# Minibinder designs against a WXG100 family protein

The target is the WXG100 family type VII secretion target from Paenibacillus sp. CAA11.

Target sequence: MNMPSPSEIRRKADGVMSVANDMDREAGKYRSTVNGIGSWWQGEGAKAFKDGYAEIDSEIRRLLTKMRSLRDRVNNLASAVQRAEQEDEKRRLAEAASKSSSGSRRW

Starting binder: MDFEALVRKPVRLLEELLAELRPSEEGADDPAPKEQVRSAVEIVVDILRDLGRHLSAFYRARRRRRRR

Structure prediction before any mutation:
């Protein structure tokens, strides 16, 4: 079992968003490139190229939405792990208190 | 083309996350949050692989049109 700490899990969620932001930035560069093509390339070939790009841009936008959802789910996992750690600590303390109470006969 | 930044790096990050989510031997937790993350990672990885194939085809077509 190698479940990381809540902090490590939340750091992974931050990493997901960092990668998503990098991807969004790359998509912007390609969008700028495609916009510049219209000034020197026209006709049926240019239209087909721009239509293909629009499809790719749509795929990237969909992907970014899914990555934001993933970030949220990873943070929910971190919270679930944190709750489990708190419950284990409470059980440990309750068991220690019970042993101390039943085993101690000091005055 | 920064295929590394758009596809390979994201896939590598998500595969590492998926490996950390292998079945836990701790029986204390409800597995629903972990399963939701695993499912979401698999969906994103599939989309990334499709994007990678689409980008490769798109840039091959672009290069052919610009050779002239």
């Amino acid at each position: 079992m190698n479940m990381p700490s809540p902090s490590e899990i939340r750091r992974k969620a931050d990493g997901v968003m960092s990668v998503a932001n990098d991807m969004d930035r790359e998509a912007g560069k390609y969008r700028s490139t495609v916009n510049g093509i219209g000034s020197w390339w026209q006709g049926e070939g240019a239209k087909a190229f721009k239509d293909g790009y629009a499809e790719i841009d749509s795929e990237i936008r969909r992907l970014l939405t899914k990555m934001r959802s993933l970030r949220d789910r990873v943070n929910n996992l971190a919270s679930a792990v944190q709750r489990a750690e708190q419950e284990d600590e409470k059980r440990r303390l309750a068991e220690a208190a019970s042993k101390s109470s039943s085993g101690s006969r000091r005055w | 083309m920064d295929f590394e930044a758009l596809v390979r790096k994201p896939v590598r990050l998500l595969e590492e996350l998926l490996a950390e989510l292998r079945p836990s031997e701790e029986g204390a937790d409800d597995p629903a949050p972990k399963e939701q993350v695993r499912s979401a990672v698999e969906i994103v990885v599939d989309i990334l692989r499709d994007l990678g194939r689409h980008l490769s085809a798109f840039y091959r077509a672009r290069r052919r049109r610009r050779r002239r």

All structures and binding effects described here are computed, and none is measured.

## E20T

The first mutant replaces E20, which sits in the binder's first helix and forms a salt bridge with target K12. What happens to predicted binding with E20T is that it goes up. Threonine gives up the bridge and touches target P4, while binder L17 gains contact with target L70. A shorter side chain may let the helix settle closer. E20T enters the parent sequence.

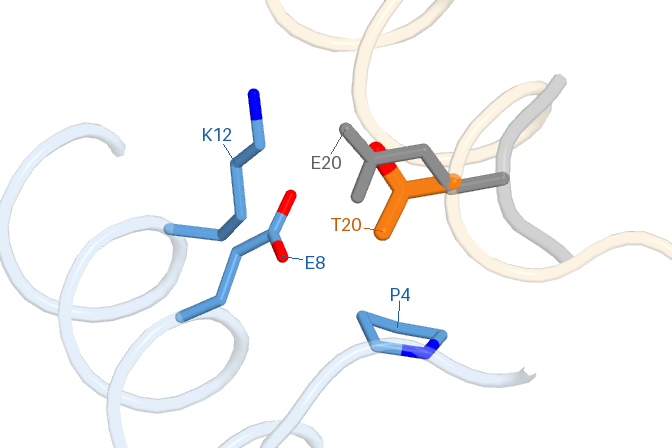
E20T with target P4, E8 and K12, showing the old side chain in gray, the new one in orange and target residues in blue. Here and below, any dashes link polar atoms that lie close in one sampled model; a bond that most other predictions lack is treated as absent in the text.

## D2N

Binder D2, in the N-terminal loop, makes a backbone hydrogen bond to target E26 despite their like charges. The binder is altered by D2N, and its predicted grip is thereby greatly loosened. No reliable placement emerges. Removing a repulsion would ordinarily help, so the contacts do not explain this. D2 stays.

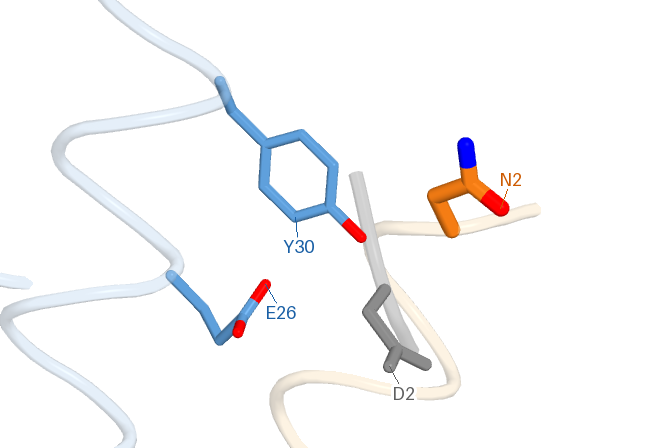
D2N with target E26 and Y30.

## G27K

G27 lies in the loop between the binder's helices and has no lasting target contact. The thing to know about G27K is that it sharply weakens the modelled interaction, leaving the binding mode uncertain. Glycine allows backbone angles that lysine disfavors, and the loop may need them. G27 is retained.

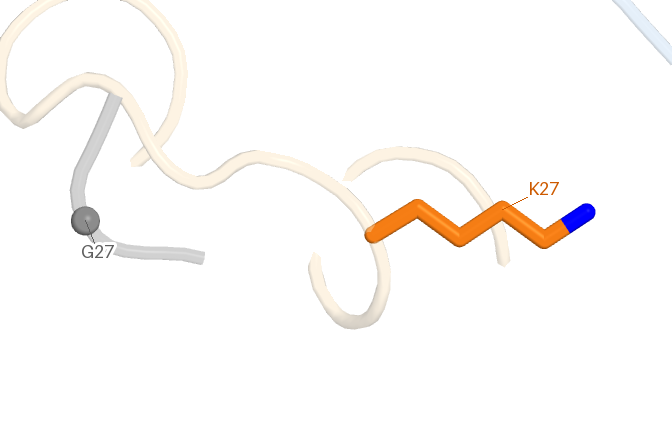
G27K overlaid on the parent's pose, with no target residue near enough to draw.

## P33A

P33, early in the binder's second helix, rests against target L77 and A80. The P33A variant's predicted engagement with the target fades steeply, and it finds no dependable position. Alanine lacks the ring that both supplies nonpolar surface and restrains the backbone, and either could matter. The parent sequence is unchanged.

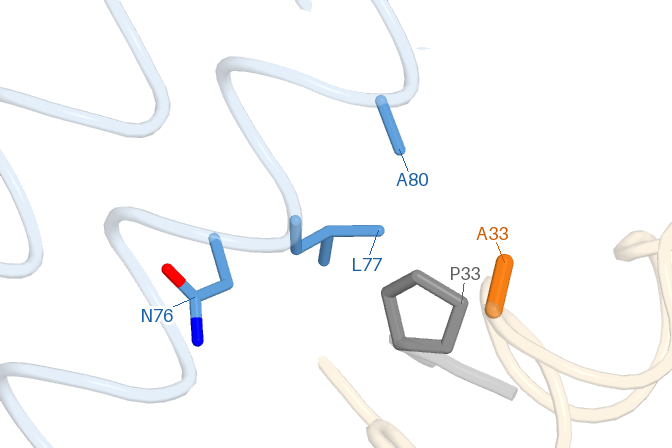
P33A overlaid on the parent's pose, with target N76, L77 and A80.

## P33L

Consider P33L, at the same site beside target L77 and A80. Relative to the parent sequence, predicted affinity is lowered. The binder shifts, leucine meets target A80 and V81, and binder V37 loses target R73 and V74. Since smaller and larger side chains both fare worse, proline's particular shape or rigidity probably matters. P33 stays.

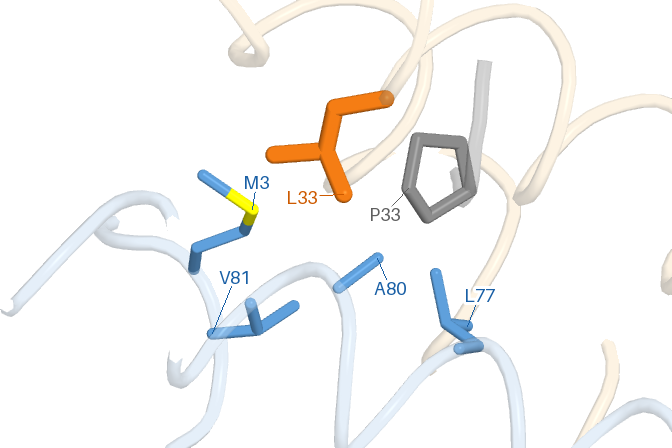
P33L with target M3, L77, A80 and V81, the old binder overlaid on the new pose.

## D2T + V37A + H54Q

Binder D2 adjoins target E26. In the second helix, V37 nestles among target R73, V74 and L77, and H54 hydrogen-bonds to target E59. D2T + V37A + H54Q yields a binder predicted to grip far less firmly than the parent sequence, with no trustworthy placement. Trimming V37 could leave a nonpolar gap, but no single replacement can be blamed. None is kept.

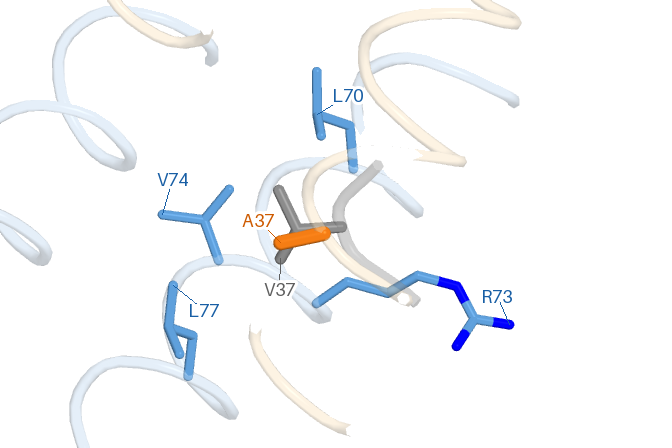
V37A with target L70, R73, V74 and L77.

## K9L

K9, in the binder's first helix, lies against target V19 and forms a salt bridge with target D22. With K9L, predicted binding drops steeply and the docking becomes uncertain. Leucine is nonpolar enough for V19 but cannot pair with D22, which suggests that the charge matters. K9 remains.

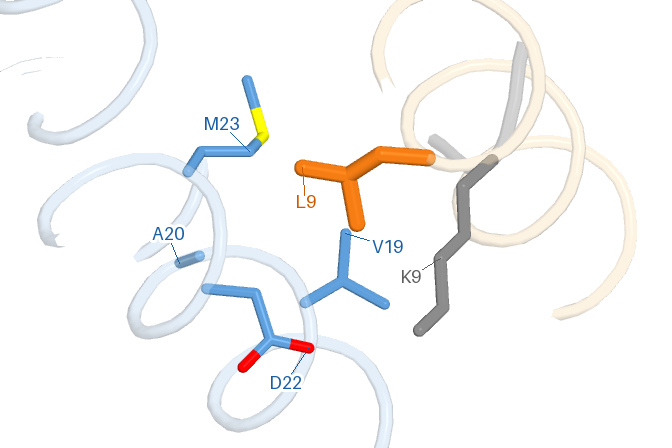
K9L overlaid on the parent's pose, with target V19, A20, D22 and M23.

## H54N

Binder H54 hydrogen-bonds to target E59. Altering it to asparagine loosens the modelled grip. The hydrogen bond survives, but binder L17 and A40 both lose target L70. The bond alone is apparently not enough, and histidine's greater size may help seat the helix. H54 is retained.

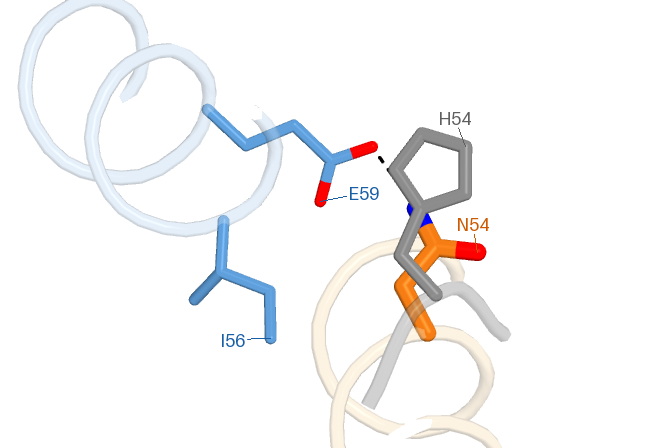
H54N with target I56 and E59.

## V41L

V41, in the binder's second helix, presses against target L70. V41L is predicted to weaken the interaction severely, and no convincing complex results. Leucine is also nonpolar, so its extra length or different branching probably fits poorly here. V41 stays.

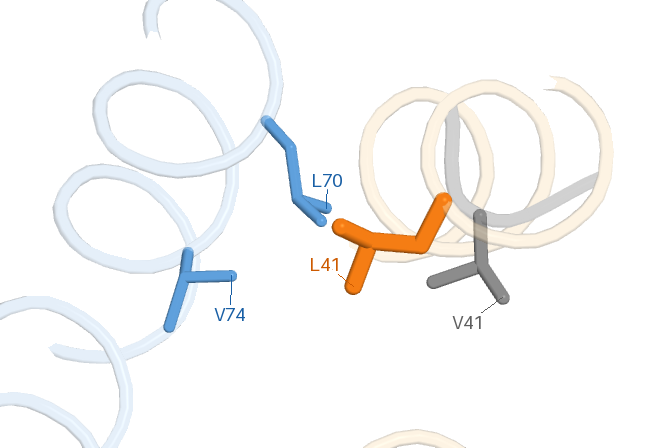
V41L overlaid on the parent's pose, with target L70 and V74.

## S39A

S39, in the binder's second helix, only grazes target R73. The S39A variant's engagement with the target is predicted to intensify. Alanine makes no consistent target contact, so the contacts offer no explanation, though its stronger helix preference may steady the binder. S39A joins the parent sequence.

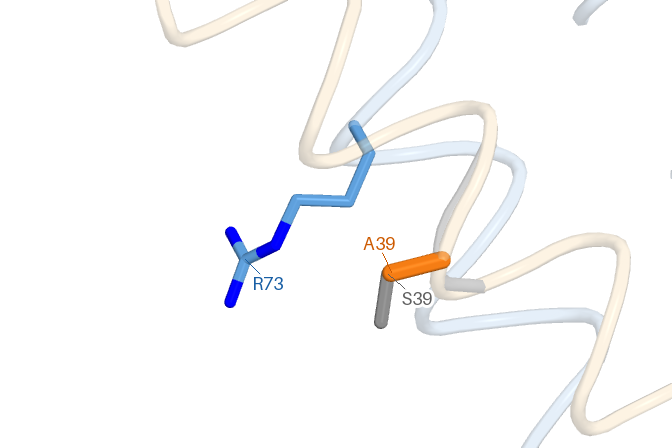
S39A with target R73.

## L21I + S24V + I43L

Consider L21I + S24V + I43L. Binder L21 ends the first helix against target L77, loop residue S24 touches target M3, and I43 in the second helix meets target K66. Relative to the parent sequence, computed affinity is raised.

The binder shifts. I21 keeps target L77, V24 reaches target M3, P4 and V81, and L43 moves to target S69 and L70. Broader nonpolar contact is a plausible reason, though the contributions cannot be separated. All three replacements are carried forward.

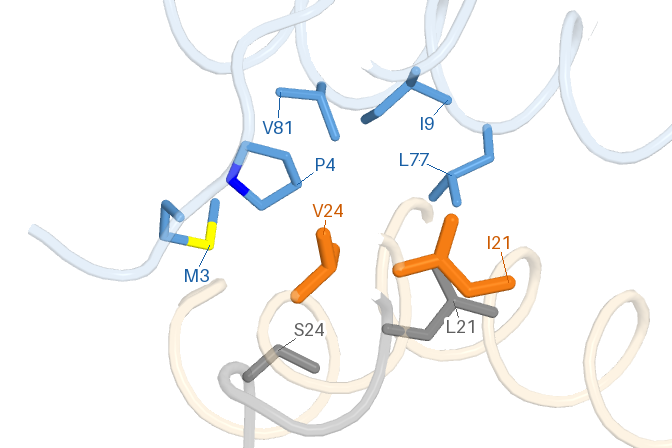
S24V and L21I with target M3, P4, I9, L77 and V81.

## P10K + G27M + R65V

Binder P10 lies in the first helix against target V19 and M23, G27 now brushes target M3, and R65 in the C-terminal tail has no stable contact. P10K + G27M + R65V yields a binder expected to grip less firmly than the parent sequence.

K10 keeps proline's partners, M27 touches target N2 and M3, and V65 stays unengaged. Binder L6, however, loses target M23 and E26. Replacing proline or glycine may disturb the backbone, but the cause is not isolated. All three are dropped.

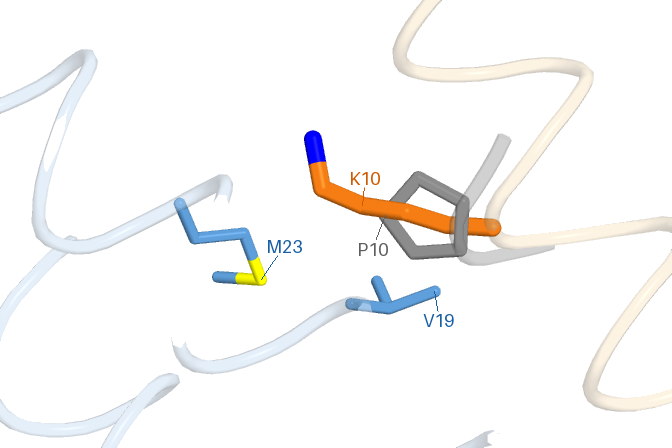
P10K with target V19 and M23.

## Q36L

Q36, in the binder's second helix, touches target N76 and L77. What happens to predicted binding with Q36L is that it roughly stays put. Leucine keeps the same partners, suggesting that the glutamine amide adds little. The parent sequence keeps Q36.

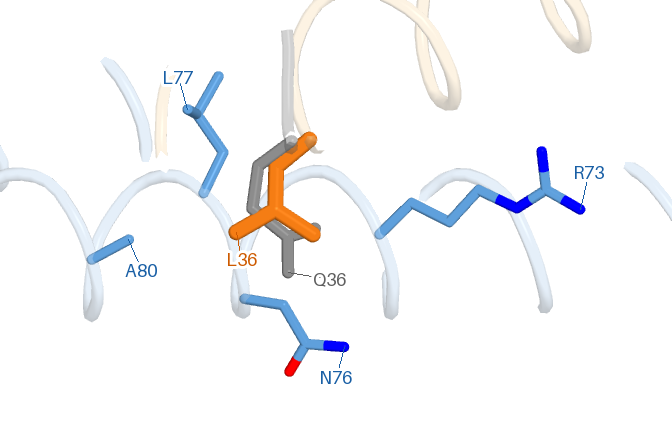
Q36L with target R73, N76, L77 and A80.

## Q36M

Q36M alters the same binder position, next to target N76 and L77. The modelled grip is kept about as it was. Methionine touches target L77 and A80, while binder P33 loses A80. This site seems to tolerate nonpolar side chains without rewarding them. Q36 stays.

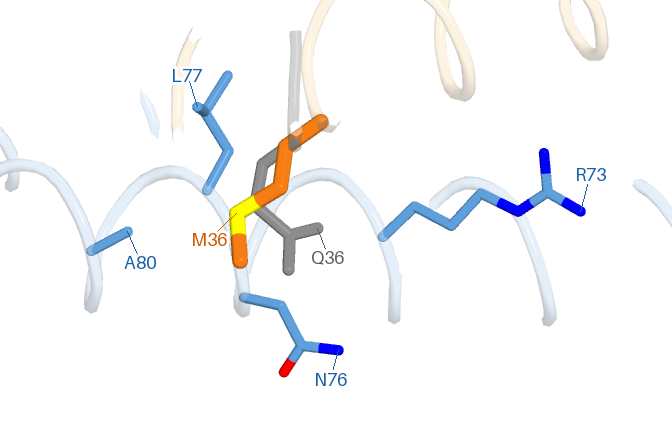
Q36M with target R73, N76, L77 and A80.

## V24E

Binder loop residue V24 sits against target M3, P4 and V81. The thing to know about V24E is that it greatly weakens the predicted interaction, leaving no well-defined placement. Unlike serine or valine, glutamate brings a charge to this nonpolar patch, where shedding water is probably costly. V24 is retained.

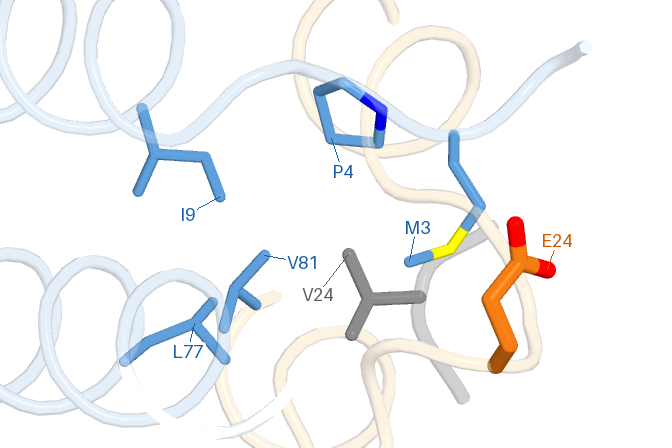
V24E overlaid on the parent's pose, with target M3, P4, I9, L77 and V81.

## L6F

L6, in the binder's first helix, contacts target M23 and E26. The L6F variant's predicted engagement remains roughly steady. The ring keeps those partners and adds target A27 and I60, so there seems to be room for it, but the added contact brings no clear benefit. L6 stays.

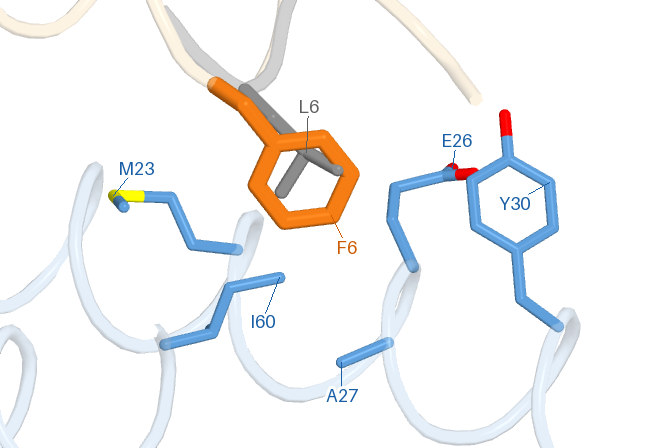
L6F with target M23, E26, A27, Y30 and I60.

## A40D

Consider A40D, at a position in the binder's second helix that only skims target L70 and R73. Relative to the parent sequence, predicted affinity is raised. Aspartate forms a salt bridge with target R73 and the binder shifts, bringing its P33 back against target L77. The new charge pair is the likely reason. A40D is carried forward.

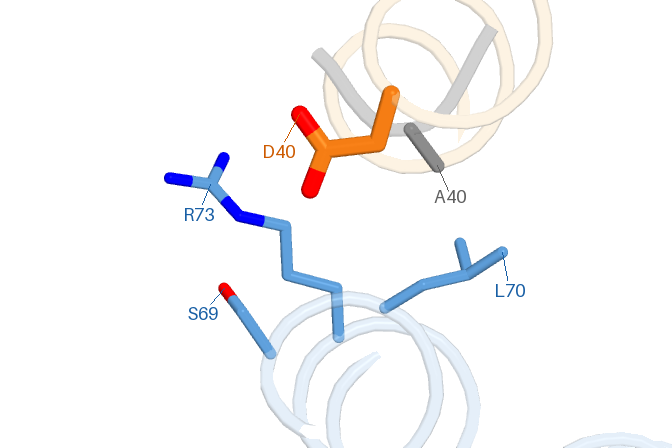
A40D with target S69, L70 and R73, the old binder overlaid on the new pose.

## The resulting design

The best design carries E20T + L21I + S24V + S39A + A40D + I43L. It is predicted to bind far better than the starting binder, and its interface is modelled with confidence.

Final binder: MDFEALVRKPVRLLEELLATIRPVEEGADDPAPKEQVRADVELVVDILRDLGRHLSAFYRARRRRRRR

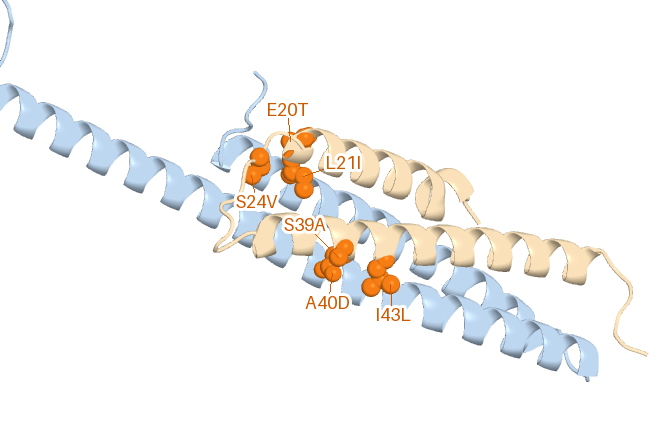
The final complex, with the target in pale blue, the binder in pale orange and side chains that differ from the start as orange spheres.

## What the target wants from a binder

The predictions favor two helices laying nonpolar side chains along the target's helices. Binder L6, P10 and L13 cover the area around target V19 and M23. Binder L17, I21, P33, V37 and V41 cover target L70, V74 and L77, with valine preferred over leucine at 41. Binder I47, L48, L51, L55 and F58 continue the strip from target L63 to F49, though none of them is varied here.

Among polar contacts, the predictions favor binder K9 opposite target D22, D40 opposite target R73 and H54 opposite target E59. Target K12 pairs with binder E16 in the final model, and threonine is preferred over glutamate at binder position 20. Alanine is favored at 39, and valine suits 24, beside target P4 and V81.

The predictions argue against a negative charge at binder position 24, a longer side chain at 41, and replacing D2, K9, G27, P33 or H54 with the residues tried. Added nonpolar surface at 6 or 36 is tolerated but brings no predicted gain.